# Fitting a minibinder to a Mitsuokella sensor histidine kinase

A tryptophan, the only one in the target sequence, sits between a stretch rich in leucine and valine and a run of glutamates. This is the site where a 63-residue minibinder meets a sensor histidine kinase from Mitsuokella, or possibly just one domain of it. Every structure and every verdict on binding here comes from computation, not from experiment.

Target sequence: MTELDAITRELEAKNAVLAAQAEETKRLLQAAVEQERLKTLEKVRVRVHDIMGSRISMLQRLLTAPEPLEAAKLVPTVDMVLEEIWLEEESPQELLQDLVRAYEAFGVTVRLTGKLPERRTVALAFVEVLREAATNAICHGHADVIEVKVGEAGIRIADNGCGAPPTFHPGGGLSAIIRRAKSLDARLTIAPQPSFSLALTMPAPGRASEPAP

Starting binder: PSAEQYEEHIRALEIALERLQDRHAQLRSEGDRALVRGLIEAVKRAIATMRVRLARQRAREAS

Predicted complex (target, then binder):
Amino acid sequence: MTELDAITRELEAKNAVLAAQAEETKRLLQAAVEQERLKTLEKVRVRVHDIMGSRISMLQRLLTAPEPLEAAKLVPTVDMVLEEIWLEEESPQELLQDLVRAYEAFGVTVRLTGKLPERRTVALAFVEVLREAATNAICHGHADVIEVKVGEAGIRIADNGCGAPPTFHPGGGLSAIIRRAKSLDARLTIAPQPSFSLALTMPAPGRASEPAP
Amino acid sequence: PSAEQYEEHIRALEIALERLQDRHAQLRSEGDRALVRGLIEAVKRAIATMRVRLARQRAREAS
């Protein structure tokens, strides 16, 4: 066995161990994110039931009154009940906060500035990009601080990890970010060194305003 | 109450019914669908009750 063959085998073994550790870290991180999401959904469910109880009771009184009463209140009361039911829908802002709490419980500080875009489909895409970028930063870059700047113009994510080598191919996470950028017609910039950073820039204002499907 | 007041109440109930039915068709959660379905049935009962009372009130006002 040549010295080159021995060094090659040692590098391959170390890479296999690192890959297995990264996959286990990814699994644990995903479980933490899901636990925070479940906590938030339960809090929202409880809050919605408390608020809706009084509004449903008022609607029931209006519907069962023996005489016609304040007809003008019927439609607005129905609208308020229906709006409260929508509060259980996944909120991009709540999903973002779930991620932050999960990362902090995992020992990673997230420094977030700005607000998610108003269009829900764009906001959800940014939260998904953040999730994939943060997973890579934590699992491969060993980051413990992630800076996030977000707004209508885009999202910028940078970490304090060791970055990724130029030849590193992280599998499906980067592909998901690229796919999301294409669906938004957004420009994606990735700098893997000296620490990992990513920017997603939305197209310039002036495009036709269509609701996202 | 006057026949006009019953008529106004029925119009509001019919608008409320339409909004509940439209939203029910959009909802995916079975719990939410059941809640809204219960409200739909309550509004339908209220309409039926108010129509009976409207007919009685119209008869009183015609005599």
């Amino acid at each position: 066995m040549t010295e080159l063959d021995a060094i090659t085998r040692e590098l391959e073994a170390k890479n296999a161990v690192l890959a297995a550790q990264a996959e286990e870290t990814k699994r644990l991180l995903q479980a933490a994110v899901e636990q925070e999401r479940l906590k938030t959904l339960e809090k929202v469910r409880v809050r919605v039931h408390d608020i809706m109880g009084s509004r449903i009771s008022m609607l029931q009184r209006l519907l069962t009154a023996p005489e016609p009463l304040e007809a003008a209140k019927l439609v607005p009361t129905v609208d308020m009940v229906l709006e409260e039911i929508w509060l259980e829908e996944e909120s991009p802002q709540e999903l973002l906060q779930d991620l932050v709490r999960a990362y902090e419980a995992f020992g990673v500080t997230v420094r977030l500035t700005g607000k998610l875009p108003e269009r829900r489909t764009v906001a959800l895409a940014f939260v998904e990009v953040l999730r994939e970028a943060a997973t890579n930063a934590i699992c491969h870059g060993h980051a413990d601080v992630i800076e996030v700047k977000v707004g209508e113009a885009g999202i910028r994510i940078a970490d304090n990890g060791c970055g990724a080598p130029p030849t590193f191919h992280p599998g499906g996470g980067l592909s998901a970010i690229i796919r999301r950028a294409k669906s938004l017609d957004a420009r994606l910039t990735i700098a893997p060194q000296p620490s990992f950073s990513l920017a997603l820039t939305m197209p310039a204002p002036g495009r036709a305003s269509e609701p996202a499907p | 109450p006057s026949a006009e007041q019953y008529e106004e109440h029925i119009r509001a109930l019919e608008i409320a019914l339409e909004r509940l039915q439209d939203r029910h068709a959009q909802l995916r959660s079975e719990g939410d669908r059941a809640l809204v379905r219960g409200l739909i049935e309550a509004v339908k009962r209220a309409i039926a009750t108010m129509r009976v009372r409207l007919a009685r009130q119209r008869a009183r006002e015609a005599s």

The binder's first helix lies along the target from P68 to the tryptophan, W86. After a short loop, its second helix runs back past target I85, I56, L59 and L63. Each design makes replacements in the best design so far and is compared with it.

## The first helix

What happens with A12->R and Q26->R, both in the first helix? The design is a poorer predicted binder. Binder A12 rests against target A71 and L74, while Q26 only grazes W86. With the arginines, the model cannot place the binder reliably. A long, charged side chain may suit the nonpolar spot at 12 badly, but either replacement could be responsible.

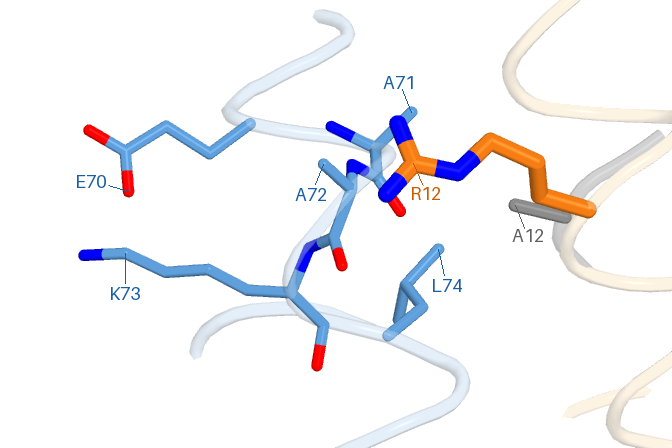
A12->R is laid onto the earlier pose near target A71 and L74, with the old side chain gray, the new one orange and target residues blue. The close-ups each come from a single predicted structure, whose polar contacts are dashed; a bond that most other predictions lack is treated as absent in the text.

How do E8->V and A16->E fare? Predicted affinity falls. Binder E8 brushes target A71, and A16 brushes V75 and V78. No dependable pose emerges after the change. Glutamate at 16 would bring a negative charge up to two valines and near target D79, a plausible cost.

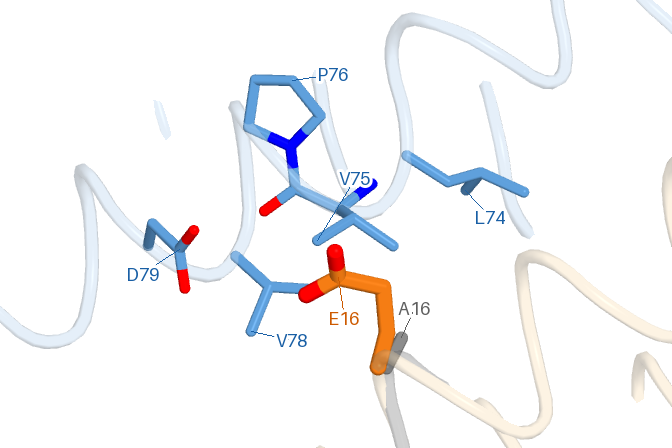
A16->E is laid onto the earlier pose beside target V75, V78 and D79.

What about Q5->M, H9->N and R23->K together? This design comes out behind in the prediction. Binder Q5 lightly touches target P68, and H9 leans on P68 and L74. Binder R23 lies against L82 and W86, hydrogen bonding to the L82 backbone. The new pose is uncertain, though smaller side chains at 9 and 23 may cover less of these nonpolar surfaces.

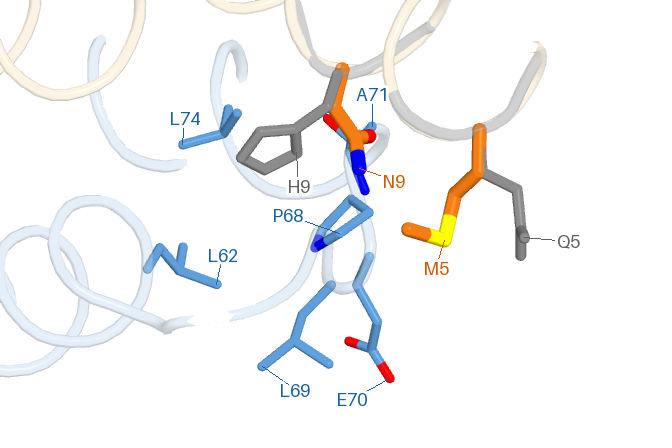
H9->N and Q5->M are laid onto the earlier pose near target P68, A71 and L74.

Where do P1->G and R19->P lead? By the model, the design is less likely to bind. Binder P1 touches target E67 and P68, and R19 reaches over V75 to form a salt bridge with D79. The variant has no trustworthy pose. Proline cannot make that bridge and tends to break helices, so it is the likelier culprit.

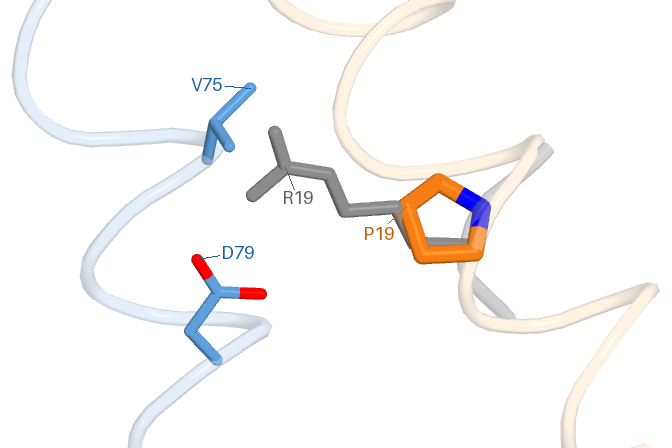
R19->P is laid onto the earlier pose opposite target V75 and D79.

## The two helices and their connecting loop

What do G31->Y and D32->N do at the start of the second helix? Predicted affinity rises sharply. Binder D32 sits against target I85, with its negative charge close to that of E88. Asparagine keeps the I85 contact, sheds the charge and hydrogen bonds to target E89. Binder A16 also settles against V78.

Neither glycine nor tyrosine at 31 has a steady target contact here, although replacing glycine can stabilize a helix. Relief of charge repulsion is an attractive explanation, but the pair shares the credit. Both replacements carry forward.

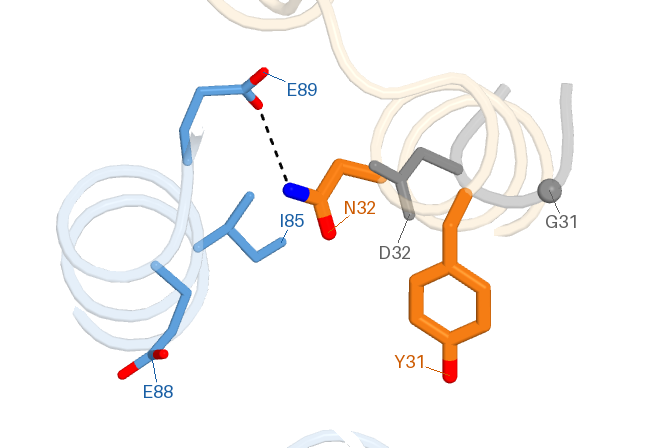
D32->N and G31->Y are shown with target I85, E88 and E89.

How does pairing A12->W with L20->A turn out? It gives a poorer predicted binder. Tryptophan at 12 touches target A71, A72 and V75 but loses alanine's contact with L74. Binder L20 covers V78 and L82, whereas alanine hardly reaches L82. Elsewhere, binder V36 finds L82 and L35 leaves I56. The extra bulk at 12 apparently fails to make up for the packing lost.

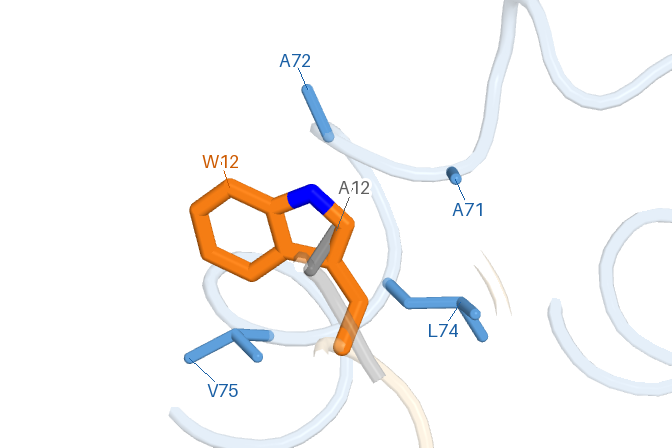
A12->W is shown among target A71, A72, L74 and V75.

What follows from L13->Y, R19->Q and R53->Q? The design comes out far behind in the prediction. Binder L13 meets target L74, R19 pairs with D79, and R53 hydrogen bonds to the backbone of P66. The model finds no convincing placement afterward. Glutamine cannot form the salt bridge and tyrosine may crowd L74, but the effects cannot be separated.

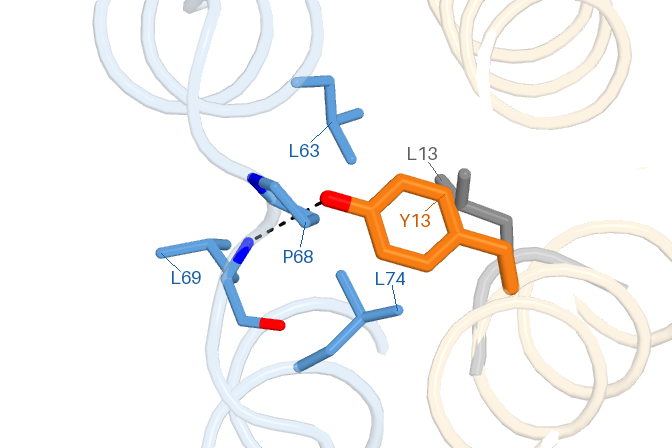
L13->Y is shown near target L63, P68, L69 and L74.

And L39->K with A46->I, in the second helix? Predicted affinity falls steeply. Binder L39 lies against target L59, and A46 against L63. The variant's pose is unreliable. Lysine would put a charge into a leucine-to-leucine contact, and isoleucine may be too bulky at 46.

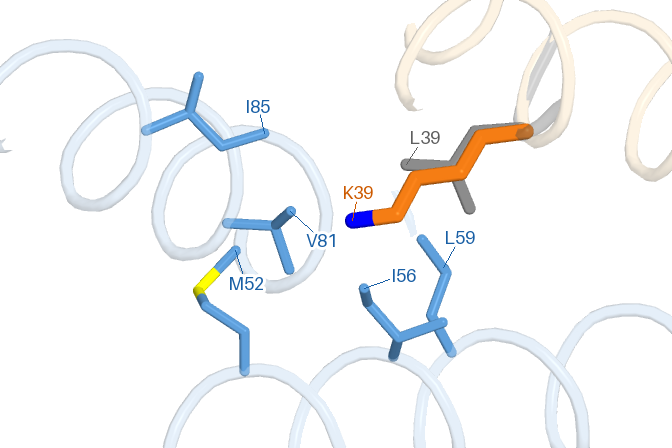
L39->K is laid onto the earlier pose among target I56, L59, V81 and I85.

Does R28->K, in the connecting loop, make a difference? Predicted affinity stays about level. Both residues hydrogen bond to target E89 through their own backbone, and both are positively charged, which probably explains the tie. The best design so far keeps R28.

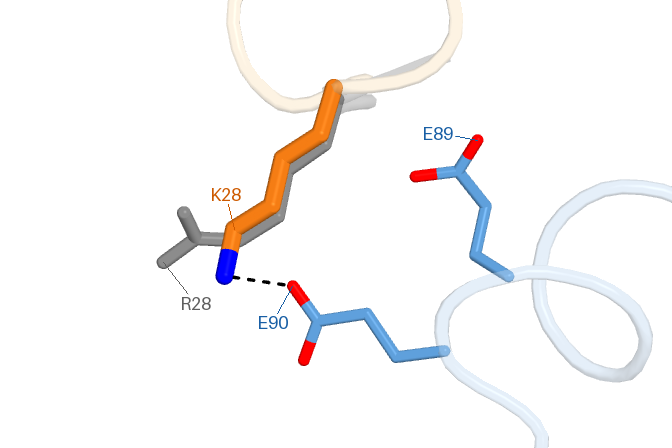
R28->K is shown beside target E89 and E90.

What is the effect of Q5->F, I15->F and Q26->Y? The design is much less likely to bind, by the model. Binder Q5 skims target P68, I15 rests on V75, and Q26 now lies against W86. With three new rings, no clear pose is found. They may be too large for these places, though no single one can be blamed.

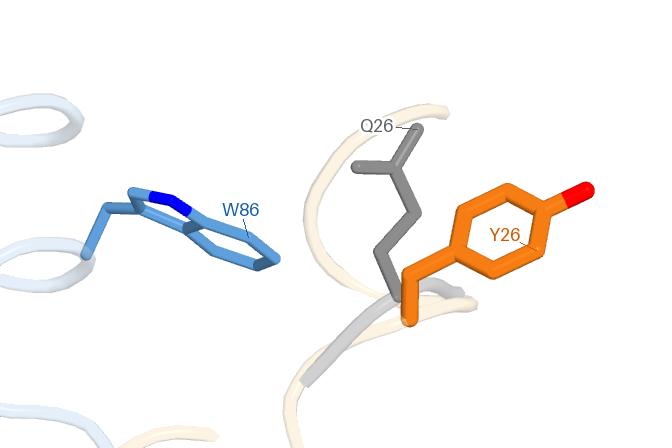
Q26->Y is laid onto the earlier pose next to target W86.

How do Y6->L and R19->K compare? The prediction is roughly unchanged, and neither is kept. Lysine preserves the salt bridge to target D79 and also touches V75, while leucine gives up the contact of Y6 with P68. Binder A16 gains L74 as H9 and A12 lose it, and P1 leaves E67. Set beside proline and glutamine, lysine suggests that positive charge is what counts at 19.

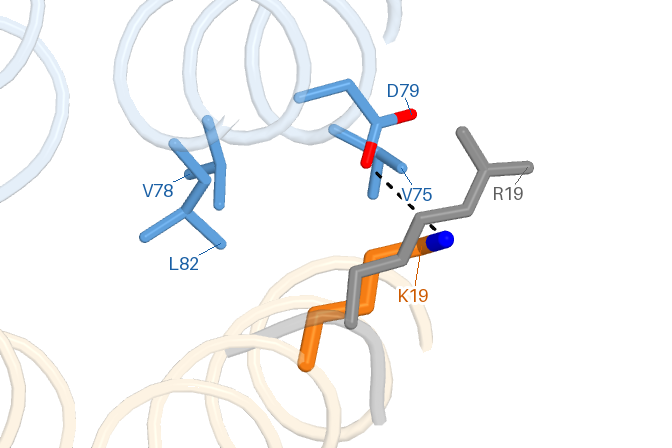
R19->K is shown with target V75, V78, D79 and L82.

## The target's proline loop and the W86 end

What does H9->M do on its own? It makes a better predicted binder. Binder H9 touches target P68, A71 and L74; methionine keeps the first two and trades L74 for P66. A flexible, nonpolar chain plausibly suits these prolines better than histidine or the asparagine tried earlier.

Other contacts shift too: binder M50 gains P66, A42 takes over L63 from A46, A16 moves from V78 to L74, and P1 leaves E67. M9 joins the best design so far.

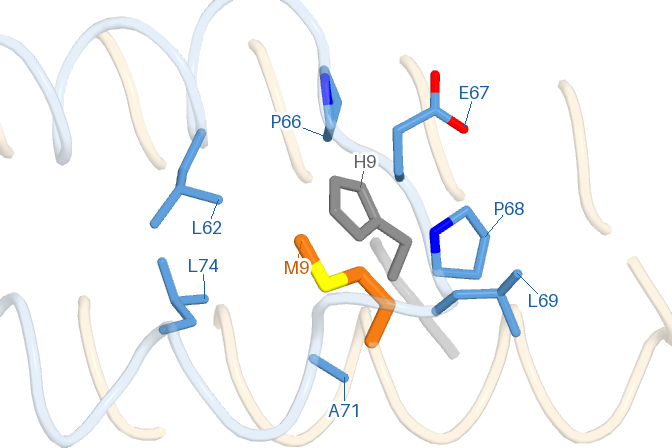
H9->M is shown with target P66, P68, A71 and L74.

What comes of L27->E, in the binder's loop? The design is a much poorer predicted binder. Binder L27 nestles against target I85, W86 and E89, and with glutamate the model cannot settle on a pose. This replacement probably both removes nonpolar packing and sets a negative charge beside E89.

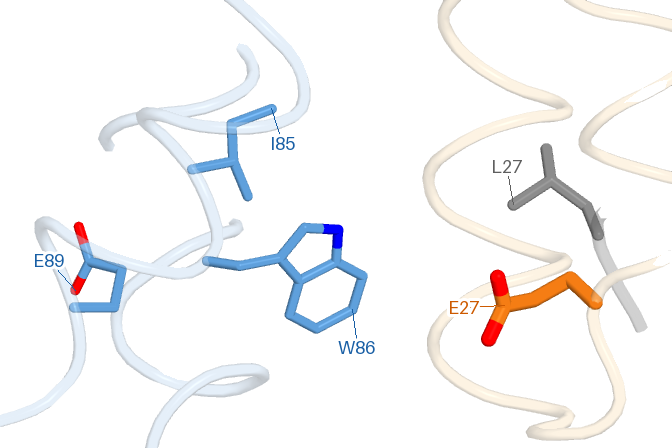
L27->E is shown near target I85, W86 and E89.

How about A25->P, L27->M and A46->T? The design comes out ahead in the prediction. Position 25 has no steady target contact before or after. Methionine at 27 retains only I85 of leucine's partners but, unlike glutamate, stays nonpolar. Binder A46 only grazes target L63 and P66, whereas threonine rests on P66 and hydrogen bonds to the L63 backbone, a bond isoleucine's side chain cannot offer.

Meanwhile, binder R28 adds a hydrogen bond to the E89 backbone, S29 reaches E128 and A16 regains V78. Binder R19 loses V75, and R23 loses both W86 and its hydrogen bond to L82. The gain belongs to the three replacements jointly, and all carry forward.

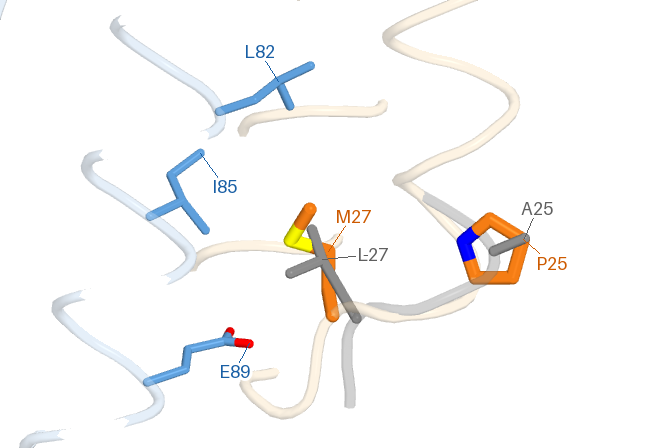
L27->M and A25->P are shown with target L82, I85 and E89, the old binder laid onto the new pose.

What happens with M50->H, farther along the second helix? Predicted affinity falls a long way. Binder M50 sits against target P66, while histidine only brushes A65, P66 and P68. Binder M9 also loses P66, R19 loses packing with D79, and R28 loses its bond to the E89 backbone. New contacts from binder P1, E8 and R28 to E67, A71 and E90, respectively, do not compensate. The rigid, more polar ring seems a poor fit here, so M50 stays.

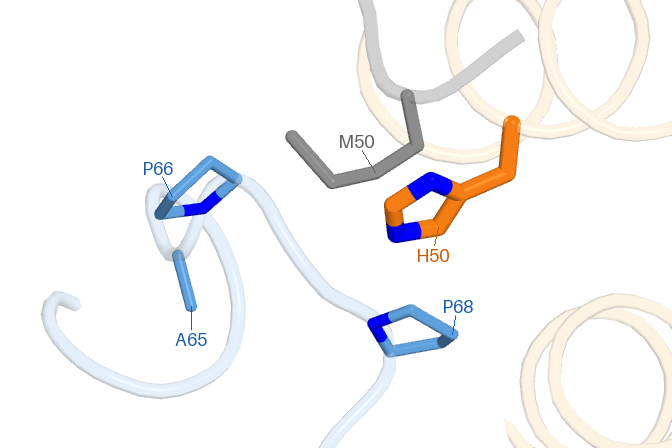
M50->H is shown beside target A65, P66 and P68.

## The whole interface

The best design overall combines H9->M, A25->P, L27->M, G31->Y, D32->N and A46->T. It is a far better predicted binder than the start, and the model is confident of its interface.

Final binder: PSAEQYEEMIRALEIALERLQDRHPQMRSEYNRALVRGLIEAVKRTIATMRVRLARQRAREAS

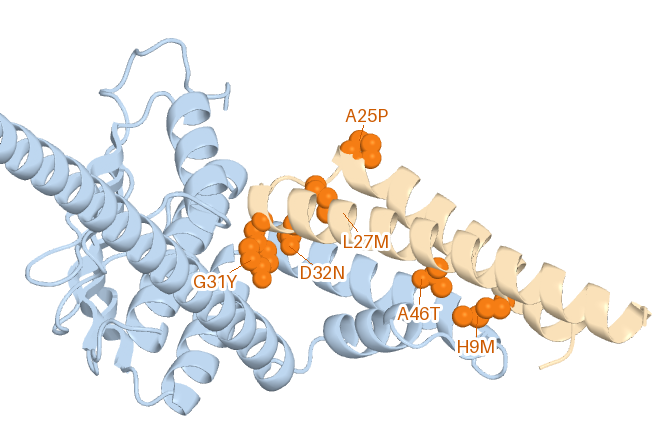
The final complex shows the target in pale blue, the binder in pale orange and the side chains that differ from the start as orange spheres.

The predictions favor a nonpolar core. Binder A12, L13, I15, A16 and L20 cover target L74, V75, V78 and L82, while L35, L39, A42 and V43 cover I56, L59 and L63. Methionines at 9 and 50 suit the target's proline loop, and leucine or methionine at 27 suits I85.

Around that core, they favor arginine or lysine at binder 19 for target D79, neutral asparagine at 32 for E89, and threonine at 46 for the L63 backbone. In the final model, binder R28 also pairs with E90 and E30 with R179, and Y31 reaches H49, E128 and R131, though none of these contacts is tested alone.

The clearest replacements to avoid are glutamate at 27 and histidine at 50. With less certainty, since they come in combinations, the predictions also disfavor charge at 12, 16 or 39, large rings at 12, 13 or 15, a smaller side chain at 20, and loss of the positive charge at 19.